The target is a ribbon-helix-helix domain-containing protein from Alphaproteobacteria: MVTDIPDTSTRIRKRSVTIAGHATSVSLEEAFWQALKNIAKSRGLSLNAQISEIDGARPETKPGNLSSAIRVFVLRNSAP

The starting binder is an antibody Fv: VH: QVQLVQSGAEVKKPGESVKVSCKASGYTFTDYPIHWVRQAPGQGLEWMGWIFPKNGNTQYNEKFKGRVTITADKSTSTAYMELSSLRSEDTAVYYCARMDDDVSYWGQGTTVTVSS VL: DIQMTQSPSSLSASVGDRVTITCKASQNINIFLAWYQQKPGKAPKLLISSASTLASGVPSRFSGSGSGTDFTLTISSLQPEDFATYFCQQYLTGARTFGQGTKVEIK

Binder residues carry H: or L: for the heavy or light chain, each numbered sequentially; target residues have no prefix. The site centres on a loop, G44 to S46, between a helix bearing N38, K41 and S42 and another bearing N48, A49 and S52. The heavy chain mainly covers the first helix, while the light chain covers the second and reaches strand residue T18.

All complexes here are modelled, and all outcomes are predictions drawn from them, not measurements. Each mutant is built on and compared with the template, the best design so far.

## Light position 94

L:G94S outperforms the starting design in silico and becomes the template. The CDR-L3 glycine only grazes R43, G44 and L45, whereas serine rests against G44, and L:R96 gains a hydrogen bond to the G44 backbone. Being less flexible, serine may steady the binder loop.

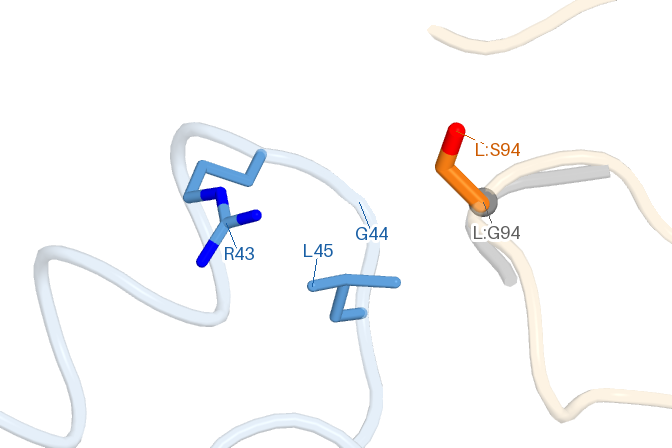
L:G94S beside R43, G44 and L45, with the old residue gray, the new orange and the target's residues blue. Each close-up shows one of several predicted models, with close polar atoms joined by dashes; some don't hold up in repeat predictions, and the text doesn't count them.

## CDRs H1, H3 and L1

H:Y32T + H:D101E + L:I31P + L:F32Q underperforms heavily in silico. The original residues lie against K41, S46, T18 and the second helix, respectively. The mutant cannot be placed reliably, and no single mutation can be blamed.

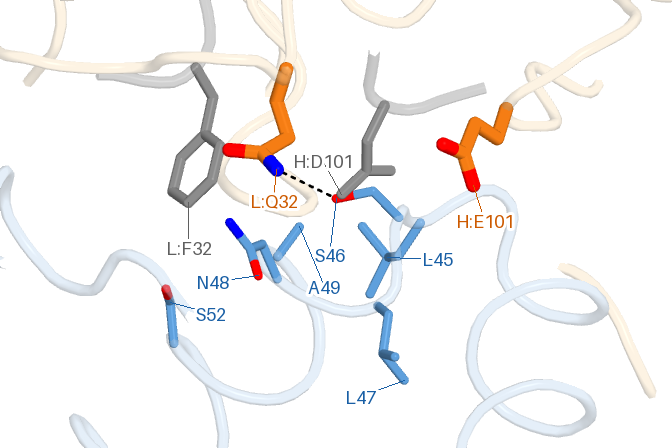
L:F32Q and H:D101E with target residues L45 to A49 and S52.

## Heavy 33 and light 94

H:P33L + L:S94N also underperforms by a wide margin. The template's proline contacts K41 and its serine G44. Larger side chains might crowd these spots, but no dependable model shows this.

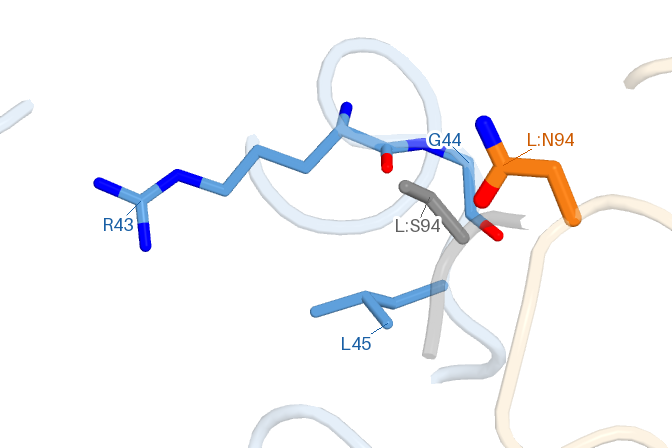
L:S94N near R43, G44 and L45.

## Heavy 54 and 57

With H:K54L + H:N57R, the binder greatly underperforms in silico, and its placement becomes uncertain. Leucine cannot reproduce the lysine's hydrogen bond to N38, and arginine may be too long to preserve the asparagine's bond to the S42 backbone.

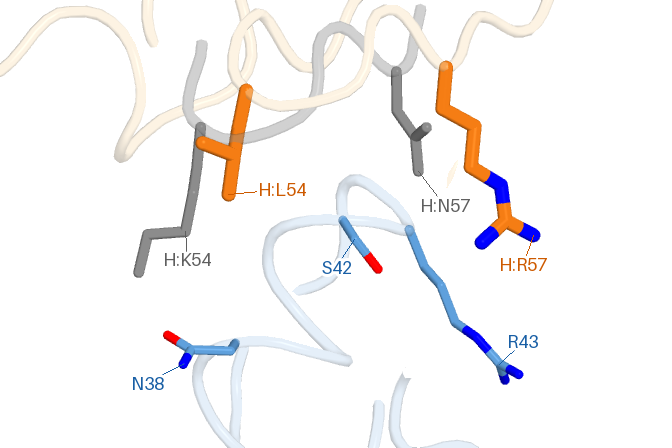
H:K54L and H:N57R beside N38, S42 and R43.

## Light 92 and 94

L:L92Y + L:S94G strongly underperforms the template, with no clear binding mode. It removes the serine that meets G44 and puts a ring where leucine only brushes L45 and A49. Either change could contribute.

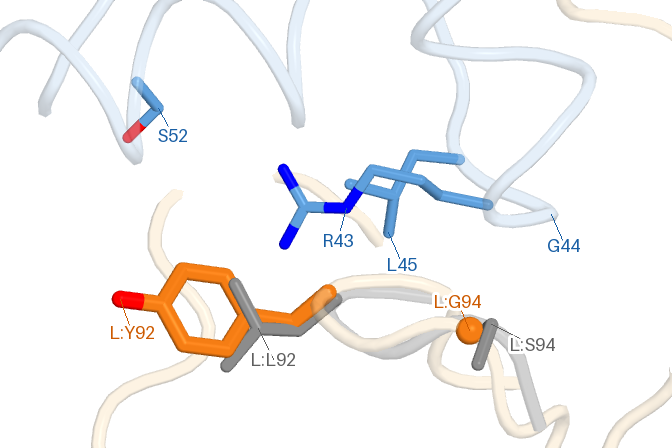
L:L92Y and L:S94G with R43, G44, L45 and S52.

## Heavy 52 and 101

H:F52Y + H:D101M underperforms sharply in silico. In the template, phenylalanine covers K41 and S42, and aspartate sits against S46. Without a trustworthy complex, the effects of the added hydroxyl and the lost charge remain unresolved.

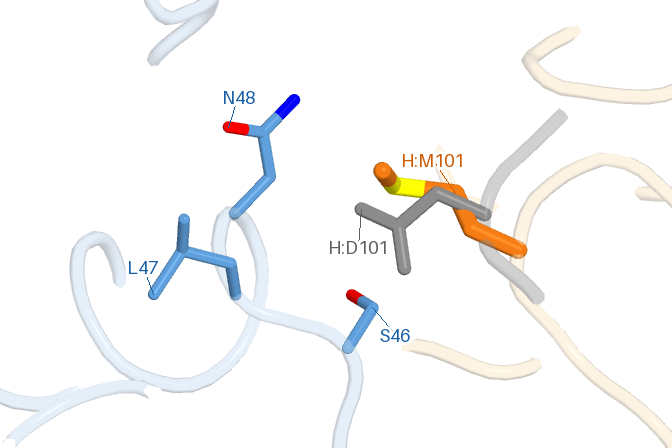
H:D101M near S46, L47 and N48.

## Light 32 and 92

L:F32E + L:L92A far outperforms the template in silico, and both mutations carry forward. Phenylalanine simply lies against N48, A49 and S52. Glutamate still packs against N48 and A49, and hydrogen-bonds to S46, N48 and the A49 backbone. A carboxylate plausibly suits the start of this helix, where backbone NH groups typically lack partners.

Nearby, L:N30 gains bonds to the backbone of T18, A20 and G21. L:A92 remains as marginal a contact as leucine. The contacts point to glutamate, but the two mutations are not tested separately.

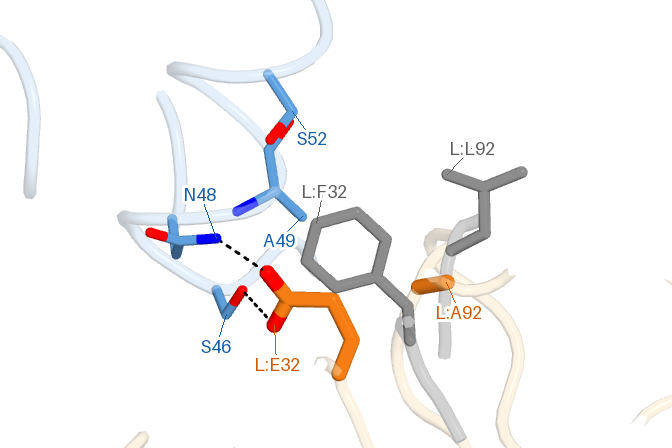
L:F32E and L:L92A with S46, N48, A49 and S52.

## Heavy 55 and 57

H:N55W + H:N57S severely underperforms the new template and gives no reliable complex. H:N55 scarcely reaches S42, while H:N57 bonds to its backbone. Serine may be too short to keep that bond, though the tryptophan's part is unknown here.

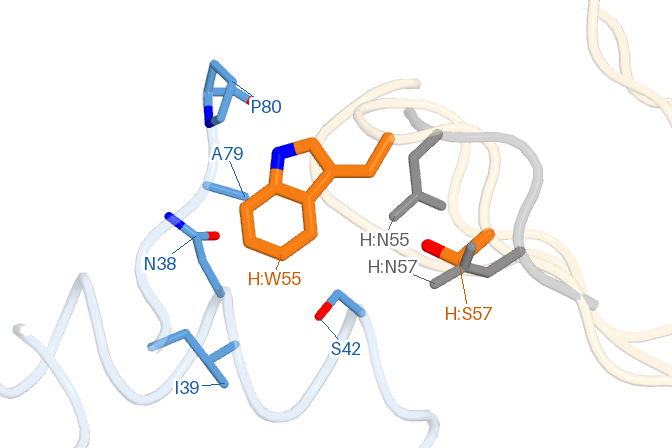
H:N55W and H:N57S with N38, I39, S42, A79 and P80.

## Four loops together

H:Y32R + H:K54R + H:D101I + L:S94W underperforms greatly in silico, leaving the pose unsettled. H:K54 has no stable contact in this template, but the others engage K41, S46, the L47 backbone and G44. Positive charge near K41, loss of the carboxylate and bulk at G44 are all possible causes.

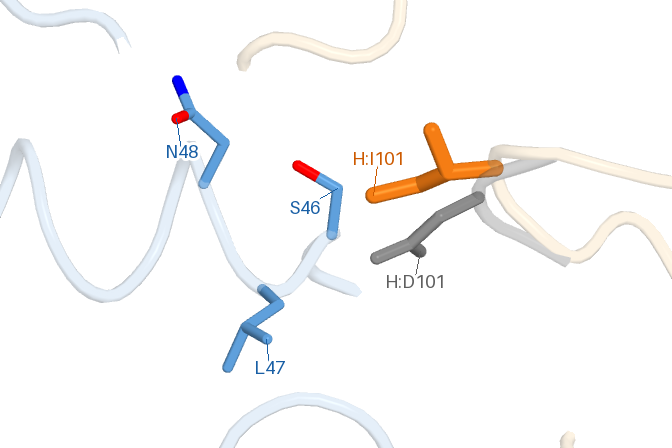
H:D101I, overlaid on the template's pose, near S46, L47 and N48.

## Light position 30

L:N30I underperforms in silico. Asparagine hydrogen-bonds to S52 and the backbone of T18, A20 and G21, and touches I19; isoleucine merely leans on T18. L:E32 also loses its hold on A49. The amide thus appears both to satisfy exposed backbone and to help position its neighbour.

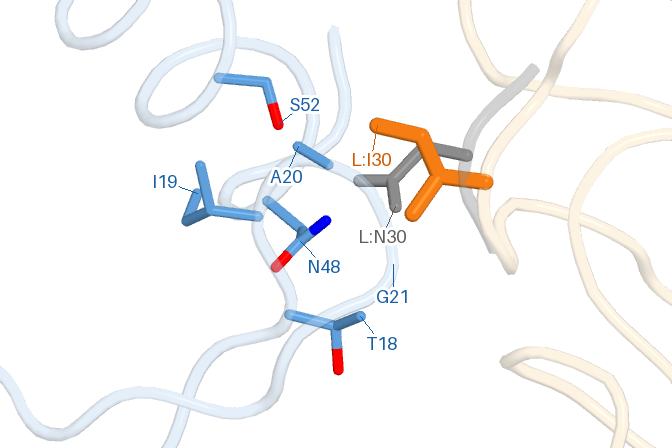
L:N30I with T18 to G21, N48 and S52.

## Heavy position 33

On its own, H:P33K underperforms by a large margin. Proline nestles against K41, and a long cationic replacement probably crowds or repels that lysine, although the mutant has no convincing pose.

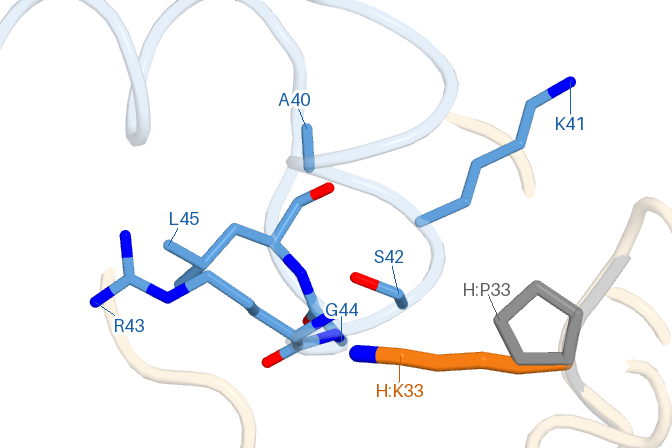
H:P33K, overlaid on the template's pose, beside target residues A40 to L45.

## Heavy 101 and light 30

H:D101V + L:N30P heavily underperforms in silico and cannot be positioned with confidence. Neither new side chain can hydrogen-bond, so the aspartate's link to the L47 backbone and the asparagine's network are presumably lost.

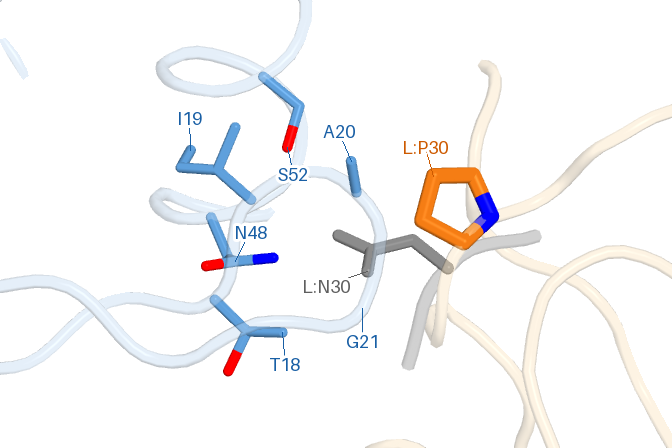
L:N30P with T18 to G21, N48 and S52.

## Light position 92

L:A92V underperforms drastically in silico, yielding no dependable complex. Alanine only skims L45 and A49, so contacts do not explain this. Because earlier templates accommodate leucine, valine's branching near the backbone, or its pairing with L:E32, may matter more than size.

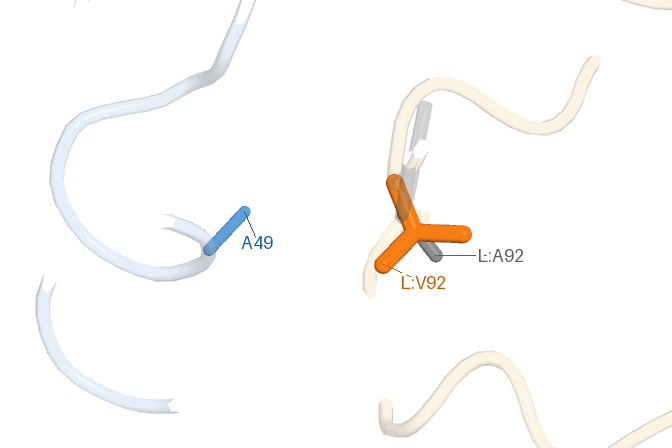
L:A92V beside A49.

## Light 94 and 96

For L:S94N + L:R96E, the underperformance is again large and the binding mode unclear. Both original residues engage G44. Glutamate reverses the arginine's charge and cannot donate its hydrogen bond, a likely contributor.

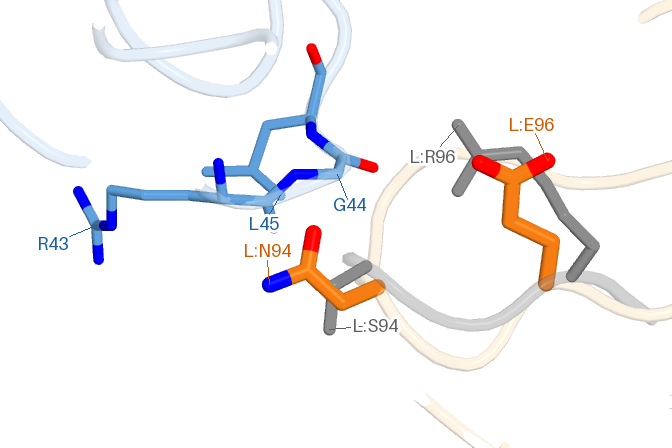
L:S94N and L:R96E, overlaid on the template's pose, near R43, G44 and L45.

## Heavy 33 and light 32

H:P33N + L:E32Y underperforms in silico. Asparagine keeps the contact with K41 and adds a bond to its backbone. Tyrosine bonds to the backbone of T18 and N48 but lacks the glutamate's bonds to S46 and A49. Elsewhere, H:Y32 slips off K41, H:D101 off S46, and L:N30 loses its T18 bond. These losses seem to outweigh the gains.

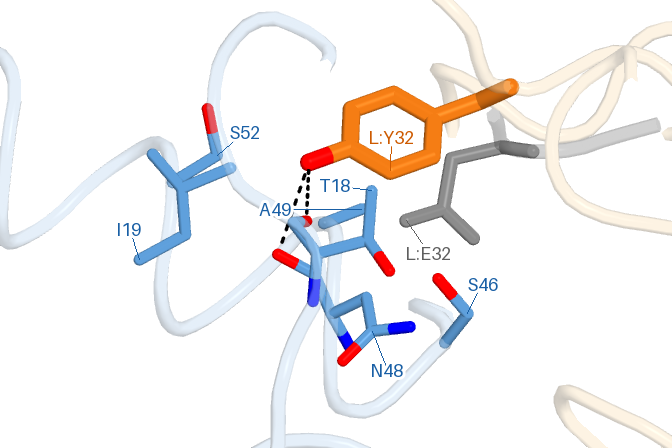
L:E32Y with T18, I19, S46, N48, A49 and S52.

## CDRs H1, H2 and L2

H:Y32D + H:P33N + H:N55W + L:T53R outperforms the template in silico and replaces it. Aspartate turns the tyrosine's packing against K41 into a salt bridge, and asparagine again bonds to the K41 backbone. Tryptophan spreads over N38, I39 and S42, where H:N55 hardly touches the helix. Neither residue at light position 53 makes a lasting contact.

H:W50 and H:N57 gain packing against S42, and H:F52 against N38, while H:D101 releases S46 and L47 and L:N30 loses its A20 bond. Fuller coverage of the first helix may explain the gain, but no mutation is isolated.

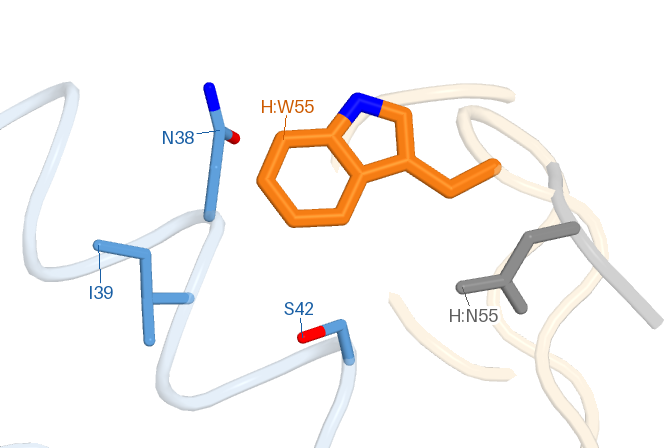
H:N55W beside N38, I39 and S42.

## What the target wants

This last mutant is the best overall and far outperforms the start in silico, with a confidently modelled interface: VH: QVQLVQSGAEVKKPGESVKVSCKASGYTFTDDNIHWVRQAPGQGLEWMGWIFPKWGNTQYNEKFKGRVTITADKSTSTAYMELSSLRSEDTAVYYCARMDDDVSYWGQGTTVTVSS VL: DIQMTQSPSSLSASVGDRVTITCKASQNINIELAWYQQKPGKAPKLLISSASRLASGVPSRFSGSGSGTDFTLTISSLQPEDFATYFCQQYATSARTFGQGTKVEIK

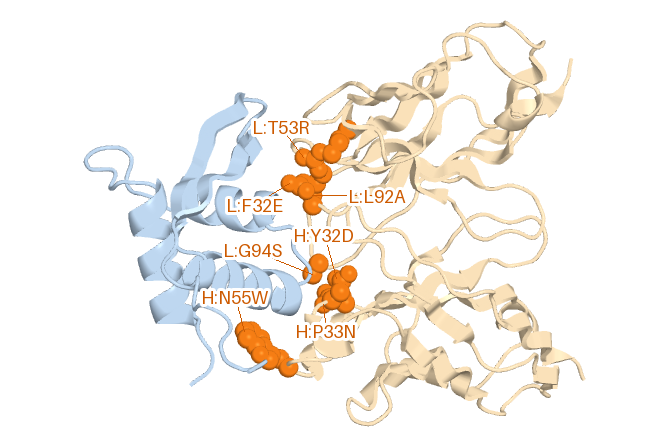
The final complex, with the target pale blue, the binder pale orange and side chains that differ from the start as orange spheres.

Around K41, the predictions favor acidic and small polar side chains: in the final model, H:D32 and H:D101 form salt bridges with it and H:N33 bonds to its backbone. Aromatic H:W50, H:F52 and H:W55 cover the same helix, with H:K54 bonding to N38 and H:N57 to the S42 backbone.

On the light chain, they favor hydrogen-bonding groups: the L:E32 carboxylate at S46 and N48, the L:N30 amide at the G21 backbone, and the L:R96 donor at G44, with serine preferred to glycine at light position 94. L:I31 and L:Y91 supply packing against T18 and S46.

Single mutants argue against H:P33K, L:N30I and L:A92V. Every mutant replacing H:N57 or H:D101 also underperforms in silico, though always alongside other mutations, so the case for keeping those residues is less direct.